# Nanobody mutations against a DUF86 domain-containing protein

A helical glutamate stood out in the site on this DUF86 domain-containing protein, ringed by hydrogen-bonding serines from the starting nanobody. All structures here were generated by a model, and the effects on binding were predicted from them rather than measured.

Target sequence: MNDRDLTILKKMIRYADEIEWTIEKMNLDFEMFESDFIAKNAIAMCILQIGELVGKLTEETKKKYNKMPWKDIRSIRNIAAHNYGELDNEVLWETVTDDIPKLKDYCENILSENNN

Starting nanobody: QVQLVESGGGMVQPGGSLRLSCAASGFTFSKKAMSWVRRAPGKGPEWVSYISSSGSTTIYADSVKGRFTISRDNAKNTLYLQMNSLKPEDTALYYCARSSYLLRGDADYWGQGTQVTVSS

A model of the two together, with the target as the first chain:
Amino acid sequence: MNDRDLTILKKMIRYADEIEWTIEKMNLDFEMFESDFIAKNAIAMCILQIGELVGKLTEETKKKYNKMPWKDIRSIRNIAAHNYGELDNEVLWETVTDDIPKLKDYCENILSENNN
Amino acid sequence: QVQLVESGGGMVQPGGSLRLSCAASGFTFSKKAMSWVRRAPGKGPEWVSYISSSGSTTIYADSVKGRFTISRDNAKNTLYLQMNSLKPEDTALYYCARSSYLLRGDADYWGQGTQVTVSS
């Protein structure tokens, strides 16, 4: 795996950590998340960045780690874009609390495999 | 311990209807999004429909839009799939799955499935 792809995965993990830290620092539950535009905007920006980073990965990497749902992960930015528009906050919250930790684990496992 | 038990399958003629049920236990059902997934003979799993934890958001595969309706009753810990205008290509083993929006095809728990057979 080339160094650029490794850097992209590290950045994806960093944004996932920022989401987790935001939830912990603000002691968010769904009702607070739904009503707090500052928390929503901070988390949505991290989600947008994760989706953009997937788009920069090489096809070689995506093919090698094809158990990762790269297409679905890239589309995560559409969830964040719709959240600014009219998208269901419940779906965004479920993505953040259920999917993002799994995504982080997948990325960490890939990095561990490539740590020489 | 998580358990998902599907029921309501059977044999039906093309154009008919069936209603599938899934009884859930071993987790807080009202806090988890759910999906229906099906496996046709000789094929891999195909995601069918998703419903958010409150039921406020539903999503359907293009192949079933307008014909199938997913719903849930959080007081009864039960997930439903109303299947109308059934076609032979809907023949499959139907699974209730605990899933999430983004990774809905990679559910962490599955039931045993209920068979739906559509033939004349």
């Amino acid at each position: 795996m080339n160094d650029r792809d490794l850097t992209i995965l590290k950045k994806m993990i960093r944004y996932a950590d920022e989401i987790e830290w935001t939830i912990e620092k603000m002691n968010l539950d769904f009702e607070m998340f739904e009503s707090d535009f500052i928390a929503k905007n901070a988390i949505a920006m991290c989600i947008l960045q994760i989706g953009e980073l997937v788009g920069k990965l090489t096809e070689e990497t995506k093919k090698k780690y094809n158990k990762m749902p790269w297409k679905d992960i890239r589309s995560i930015r559409n969830i964040a874009a719709h959240n600014y528009g009219e998208l269901d906050n419940e779906v965004l919250w479920e993505t953040v609390t259920d999917d993002i930790p799994k995504l982080k684990d997948y990325c960490e496992n890939i990095l561990s495999e490539n740590n020489n | 311990q998580v358990q998902l038990v599907e029921s309501g399958g059977g044999m039906v003629q093309p154009g008919g209807s069936l209603r599938l049920s899934c009884a859930a236990s071993g987790f807080t059902f009202s806090k988890k999004a759910m999906s229906w997934v099906r496996r046709a003979p000789g094929k891999g799993p195909e995601w069918v429909s998703y419903i958010s934890s409150s039921g406020s958001t539903t999503i359907y595969a293009d192949s079933v839009k307008g014909r199938f309706t997913i719903s849930r009753d959080n007081a009864k810990n039960t997930l439903y799939l109303q299947m109308n205008s059934l076609k032979p290509e809907d023949t499959a083993l139907y699974y209730c799955a605990r899933s999430s929006y983004l990774l809905r095809g990679d559910a962490d728990y599955w039931g045993q499935g209920t068979q739906v057979t559509v033939s004349s």

Numbering is sequential along each chain, with no antibody scheme. That glutamate was target E90, which met the binder's CDR2 loop alongside target D88 and E94. CDR3 lay around target I76 and D99. Every mutation was in the binder, and each trial was compared with the parent, the best design so far.

## Trial 1: D to R at position 106

Predicted affinity increased with D to R at position 106. This CDR3 residue traded a hydrogen bond to target Y106 for one to the backbone of target K67, while binder D108 gained a salt bridge with target K102. Arginine's length probably helped it reach the target loop. The variant became the parent.

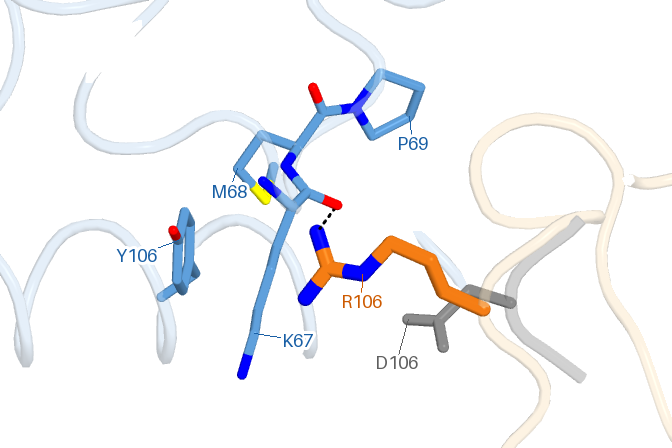
D to R at position 106 near target K67, P69 and Y106, with the old side chain gray, the new one orange and target residues blue. Each close-up shows one of several predicted models, with close polar atoms joined by dashes; only those that persist from model to model count as bonds in the text.

## Trial 2: S to F at position 52, S to N at position 54

These CDR2 mutations were computed to be unfavorable. Binder F52 packed against target F30 and E90, where serine had only grazed the surface, but position 54 lost its hydrogen bonds to E90. The pose shifted, and neighboring serines lost hydrogen bonds too, suggesting that the added packing did not repay the disruption.

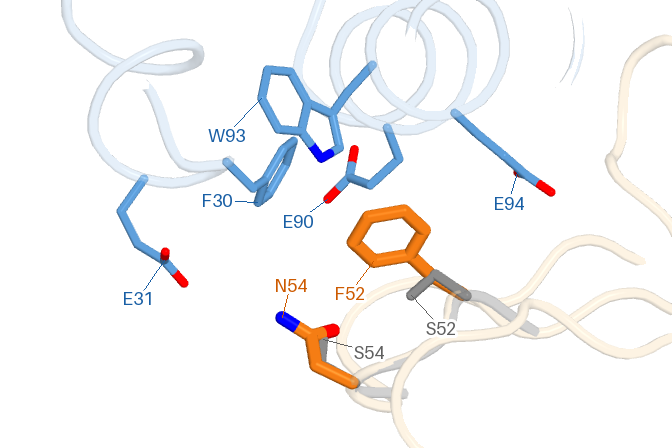
Binder F52 and N54 near target F30 and E90, with the old binder overlaid on the new pose.

## Trial 3: L to Q at position 102

L to Q at position 102 decreased predicted affinity sharply. The CDR3 leucine had rested against target I76, T95 and D99, with a backbone hydrogen bond to D99. The variant could not be placed reliably, perhaps because a polar amide suited this partly hydrophobic patch poorly.

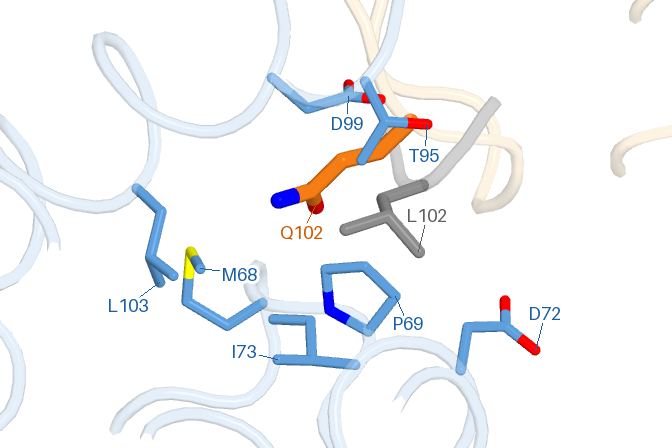
Binder Q102 overlaid on the parent's pose near target I73, T95 and D99.

## Trial 4: S to K at position 100, L to N at position 102, R to Y at position 106

This CDR3 combination was computed to be strongly unfavorable. It replaced the serine bonded to target D99, the leucine against target I76 and the arginine reaching target K67. No dependable pose emerged to show which mattered most.

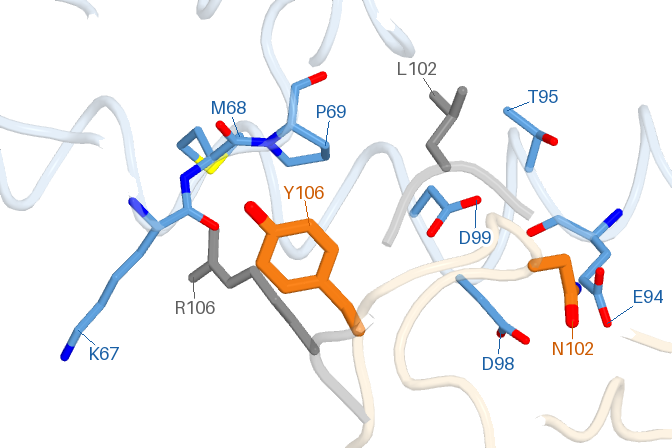
Binder N102 and Y106 overlaid on the parent's pose near target K67, T95 and D99.

## Trial 5: A to Y at position 33

Predicted affinity decreased with A to Y at position 33. The CDR1 alanine had only brushed target E94, whereas tyrosine packed against target E94 and D98 and hydrogen-bonded to D98. However, binder Y101 and L102 lost their backbone bonds to target D99, so the ring may have crowded CDR3.

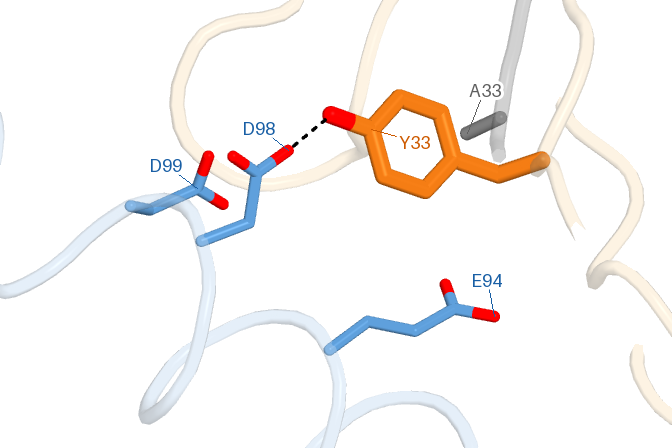
A to Y at position 33 beside target E94, D98 and D99.

## Trial 6: A to N at position 33, L to V at position 103, D to W at position 108

A large decrease in predicted affinity followed. In the parent, binder L103 had packed against target P69 and K102, and binder D108 had paired with that lysine. Shortening one and removing the other's charge plausibly hurt, though the variant's placement was uncertain.

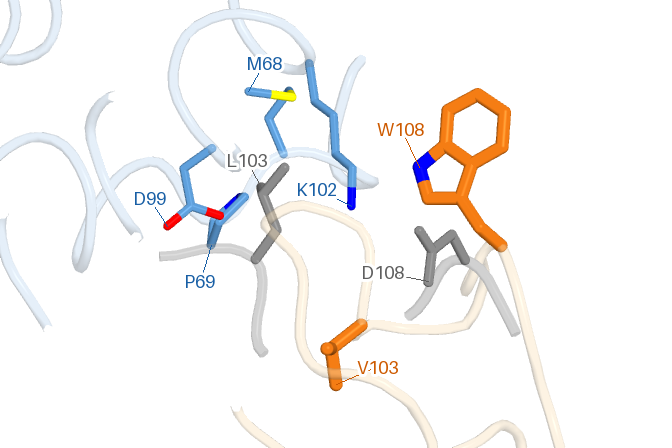
Binder V103 and W108 overlaid on the parent's pose near target P69 and K102.

## Trial 7: L to I at position 102, R to W at position 106

This pair left predicted affinity essentially unchanged. Binder I102 packed against target I76 and I79 but lost leucine's backbone bond to target D99. Binder W106 kept the bond to target K67 and added packing against target M68, P69 and Y106. Gains and losses may have canceled, and the parent was retained.

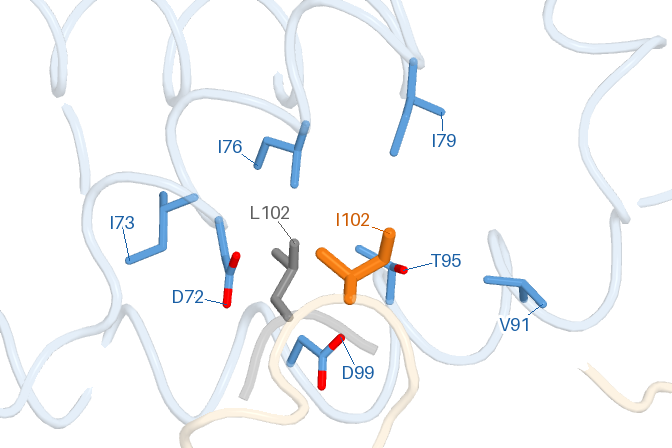
L to I at position 102 among target I76, I79 and D99.

## Trial 8: A to K at position 33, T to V at position 57, R to E at position 106

Together these mutations were computed to be highly unfavorable. Valine lacked the hydroxyl that binder T57 had offered target D88, glutamate reversed the charge beside target K67, and lysine added bulk near target E94. Without a trustworthy pose, each remained only a possible cause.

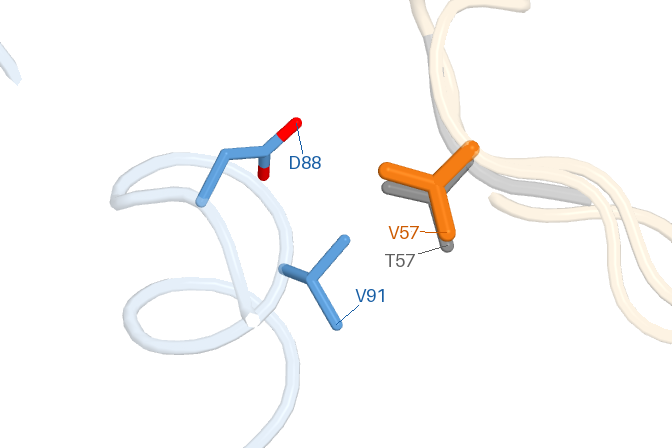
Binder V57 overlaid on the parent's pose beside target D88 and V91.

## Trial 9: S to D at position 53, Y to F at position 101, D to N at position 108

Predicted affinity decreased steeply. Binder S53 had hydrogen-bonded to target E90, and aspartate put a like charge there instead. Binder N108 lost the salt bridge to target K102. Both seemed likelier causes than binder F101, which kept tyrosine's contacts and added target I76 and I79.

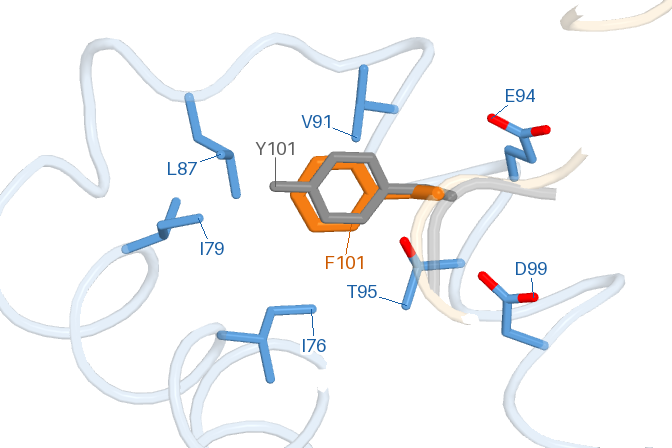
Y to F at position 101 near target I76, I79 and V91.

## Trial 10: A to R at position 33, Y to R at position 50

The paired arginines were computed to be very unfavorable. Binder Y50 had hydrogen-bonded to target E94, with binder A33 close by. Positive charge might seem suited to this acidic surface, but no reliable pose resulted, possibly because the long side chains crowded or repelled each other.

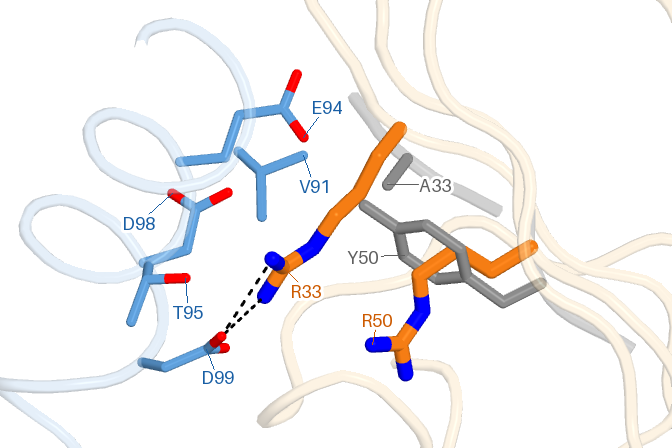
The mutations to binder R33 and R50 near target E94 and D98.

## Trial 11: L to P at position 102, L to N at position 103

Replacing both leucines greatly decreased predicted affinity. The binder adopted a different pose, with its P102 against target T97 and P101 and its N103 making no consistent contact. Losing the leucines' packing and backbone bonds to target D99 probably unseated CDR3, and proline had no backbone NH to donate.

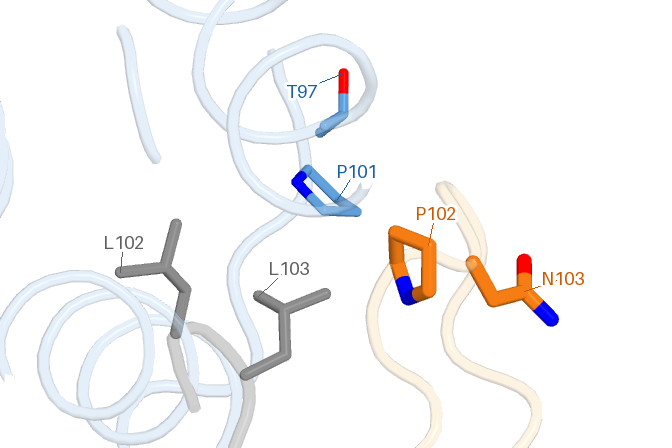
Binder P102 and N103 with target T97 and P101, and the old binder overlaid on the new pose.

## Trial 12: K to Y at position 32, S to E at position 53, S to Y at position 54

This set was computed to be strongly unfavorable. It removed binder K32's salt bridge to target D98 and replaced serines that had bonded to target E90. The pose was unresolved, although repulsion between binder E53 and target E90 would fit trial 9.

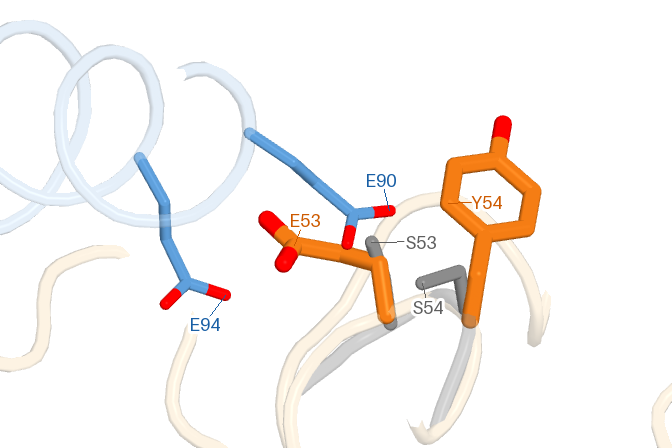
Binder E53 and Y54 overlaid on the parent's pose near target E90 and E94.

## Trial 13: S to T at position 52, S to G at position 100

These mutations were computed to be favorable. Binder T52 hydrogen-bonded to target E90 and packed against E90 and V91, which serine had hardly reached. Binder G100 bonded to target D99 through its backbone, replacing serine's bond, and binder L103 and R104 gained packing against target I73 and D72, respectively. Threonine's extra methyl may have improved the fit, but neither mutation was tested alone. Both were carried forward.

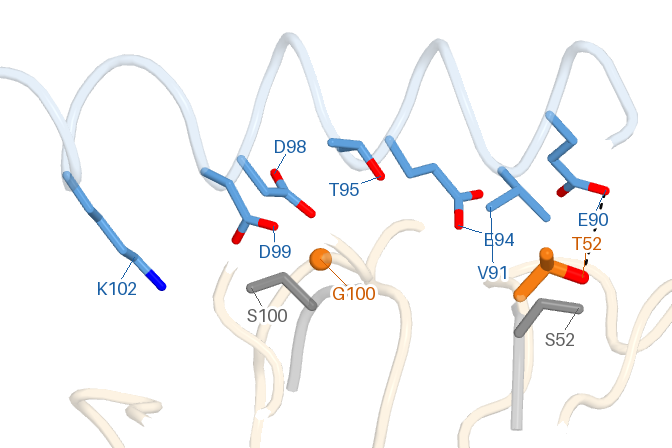
The mutations to binder T52 and G100 near target E90, V91 and D99.

## Trial 14: S to G at position 54, G to S at position 100, R to P at position 104

Predicted affinity decreased greatly. Binder S54 and G100 had bonded to target E90 and D99, and binder R104 had formed a salt bridge with target D72. Proline removed that charge and may have distorted CDR3, but the variant had no credible pose to confirm it.

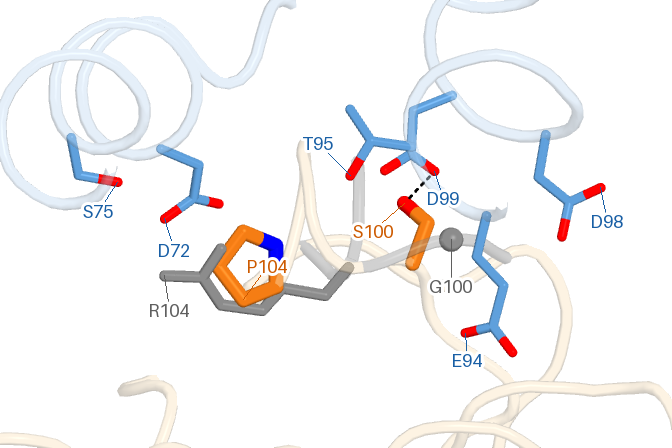
The mutations to binder S100 and P104 near target D72 and D99.

## Trial 15: S to F at position 53, Y to R at position 101

This pair was computed to be highly unfavorable. Binder S53 had bonded to target E90 and E94, while binder Y101 had lain against target I79 and V91. Placing a charge on those hydrophobic residues could have been costly, though the new arrangement remained uncertain.

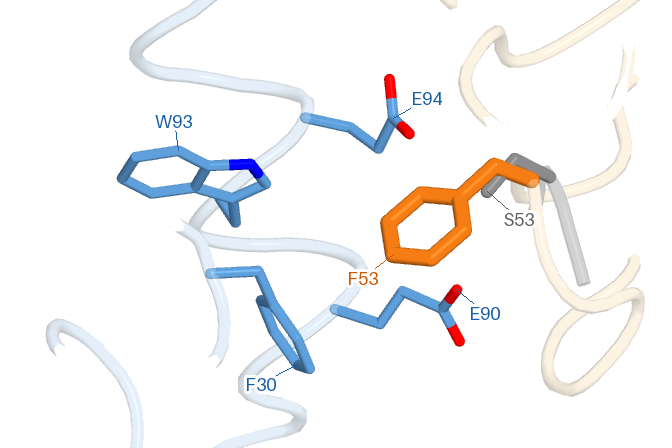
S to F at position 53 near target F30, E90, W93 and E94.

## Trial 16: G to E at position 100, R to N at position 104, R to Y at position 106

These CDR3 mutations sharply decreased predicted affinity. An acid replaced the glycine beside target D99, and the arginines that had contacted target D72 and K67 were gone. No pose was convincing, but a more negative loop probably suited this acidic site poorly.

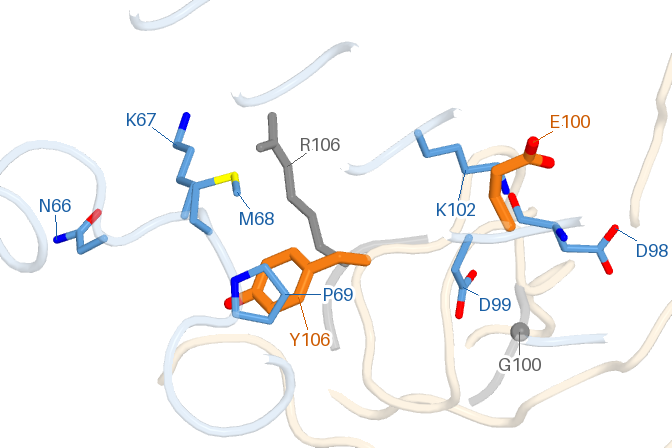
Binder E100 and Y106 overlaid on the parent's pose near target K67 and D99.

## Trial 17: S to Y at position 54, L to R at position 103, R to K at position 106

The combination was computed to be very unfavorable. Binder Y54 gained packing against target F30 and E90 but lost serine's side-chain bond. Binder R103 kept only target K102 among leucine's partners, and binder K106 merely skimmed target K67, where arginine had packed against the loop. CDR3's losses apparently outweighed the new aromatic contact.

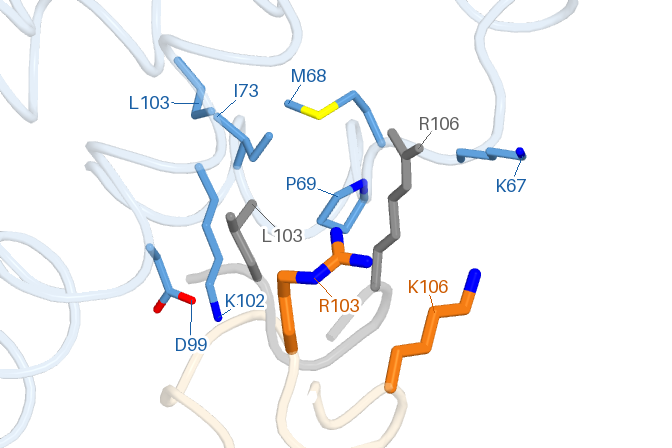
The mutations to binder R103 and K106 near target K67, P69 and K102.

## Trial 18: S to F at position 53, S to G at position 54, G to S at position 100

Predicted affinity increased, and this variant became the parent. Binder F53 exchanged serine's side-chain bonds for packing against target F30, E90, W93 and E94, keeping its backbone bond to E94. Binder G54 kept its backbone bond to target E90, binder G55 gained one, and the restored S100 bonded to target D99.

Glycine may have given the ring room to settle, although no mutation was isolated. All had appeared in trials 14 or 15, which suggested that binder P104 and R101 caused those decreases, or that F53 and G54 needed each other.

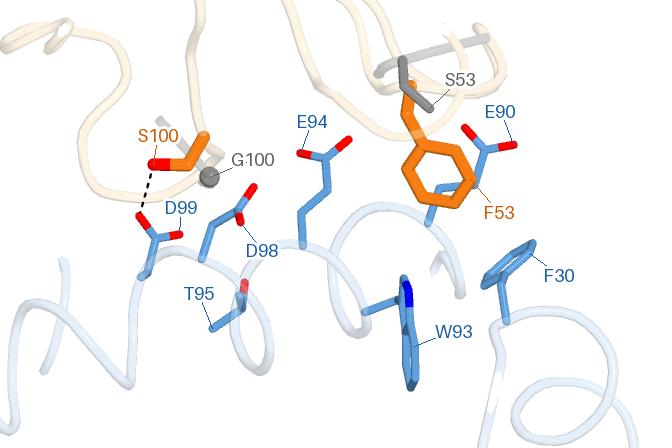
The mutations to binder F53 and S100 near target F30, W93 and D99.

## Trial 19: T to H at position 52

T to H at position 52 was computed to be strongly unfavorable. Histidine kept threonine's contacts with target E90 and V91 but lost E94. Next door, binder F53 lost target F30 and W93 and its backbone bond to E94, as if the larger residue had pushed it away.

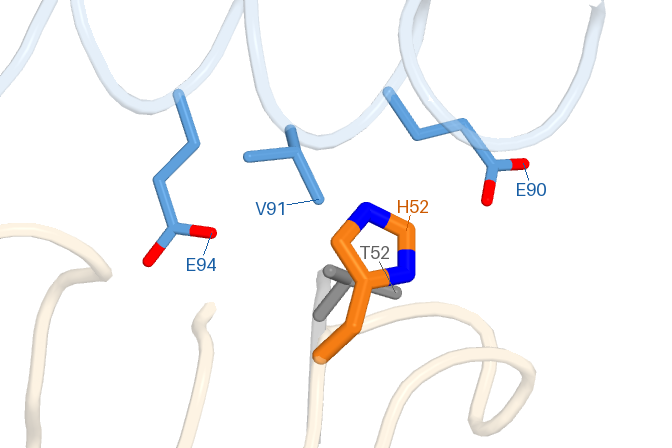
T to H at position 52 beside target E90, V91 and E94.

## The best design and what the predictions favored

The trial 18 variant ranked highest, with predicted affinity far above the start and moderate confidence in its modelled interface. It carried S to T at position 52, S to F at position 53, S to G at position 54 and D to R at position 106.

Final nanobody: QVQLVESGGGMVQPGGSLRLSCAASGFTFSKKAMSWVRRAPGKGPEWVSYITFGGSTTIYADSVKGRFTISRDNAKNTLYLQMNSLKPEDTALYYCARSSYLLRGRADYWGQGTQVTVSS

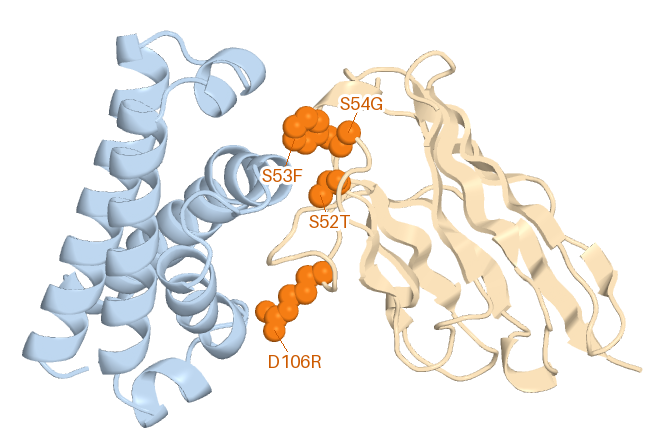
The final complex, with the target pale blue, the binder pale orange and side chains that differ from the start as orange spheres.

In CDR2, the predictions favored compact hydrogen-bond donors around target D88 and E90, namely binder T52, S56 and T57 and the backbones of G54 and G55. Alongside them, an aromatic binder F53 covered target F30 and W93. In CDR3, they favored a small residue at 100 and hydrophobic side chains at 101 to 103, with the backbone bonded to target D99. Arginine at binder position 106, or possibly tryptophan, suited the target's K67 loop, while binder K32 and D108 supplied salt bridges to target D98 and K102.

The predictions disfavored bulk at binder positions 33 and 52 and a polar residue at 102. Judging only from combined mutations, they also argued against acids at 53 or 100, proline in CDR3 and arginine at 101 or 103.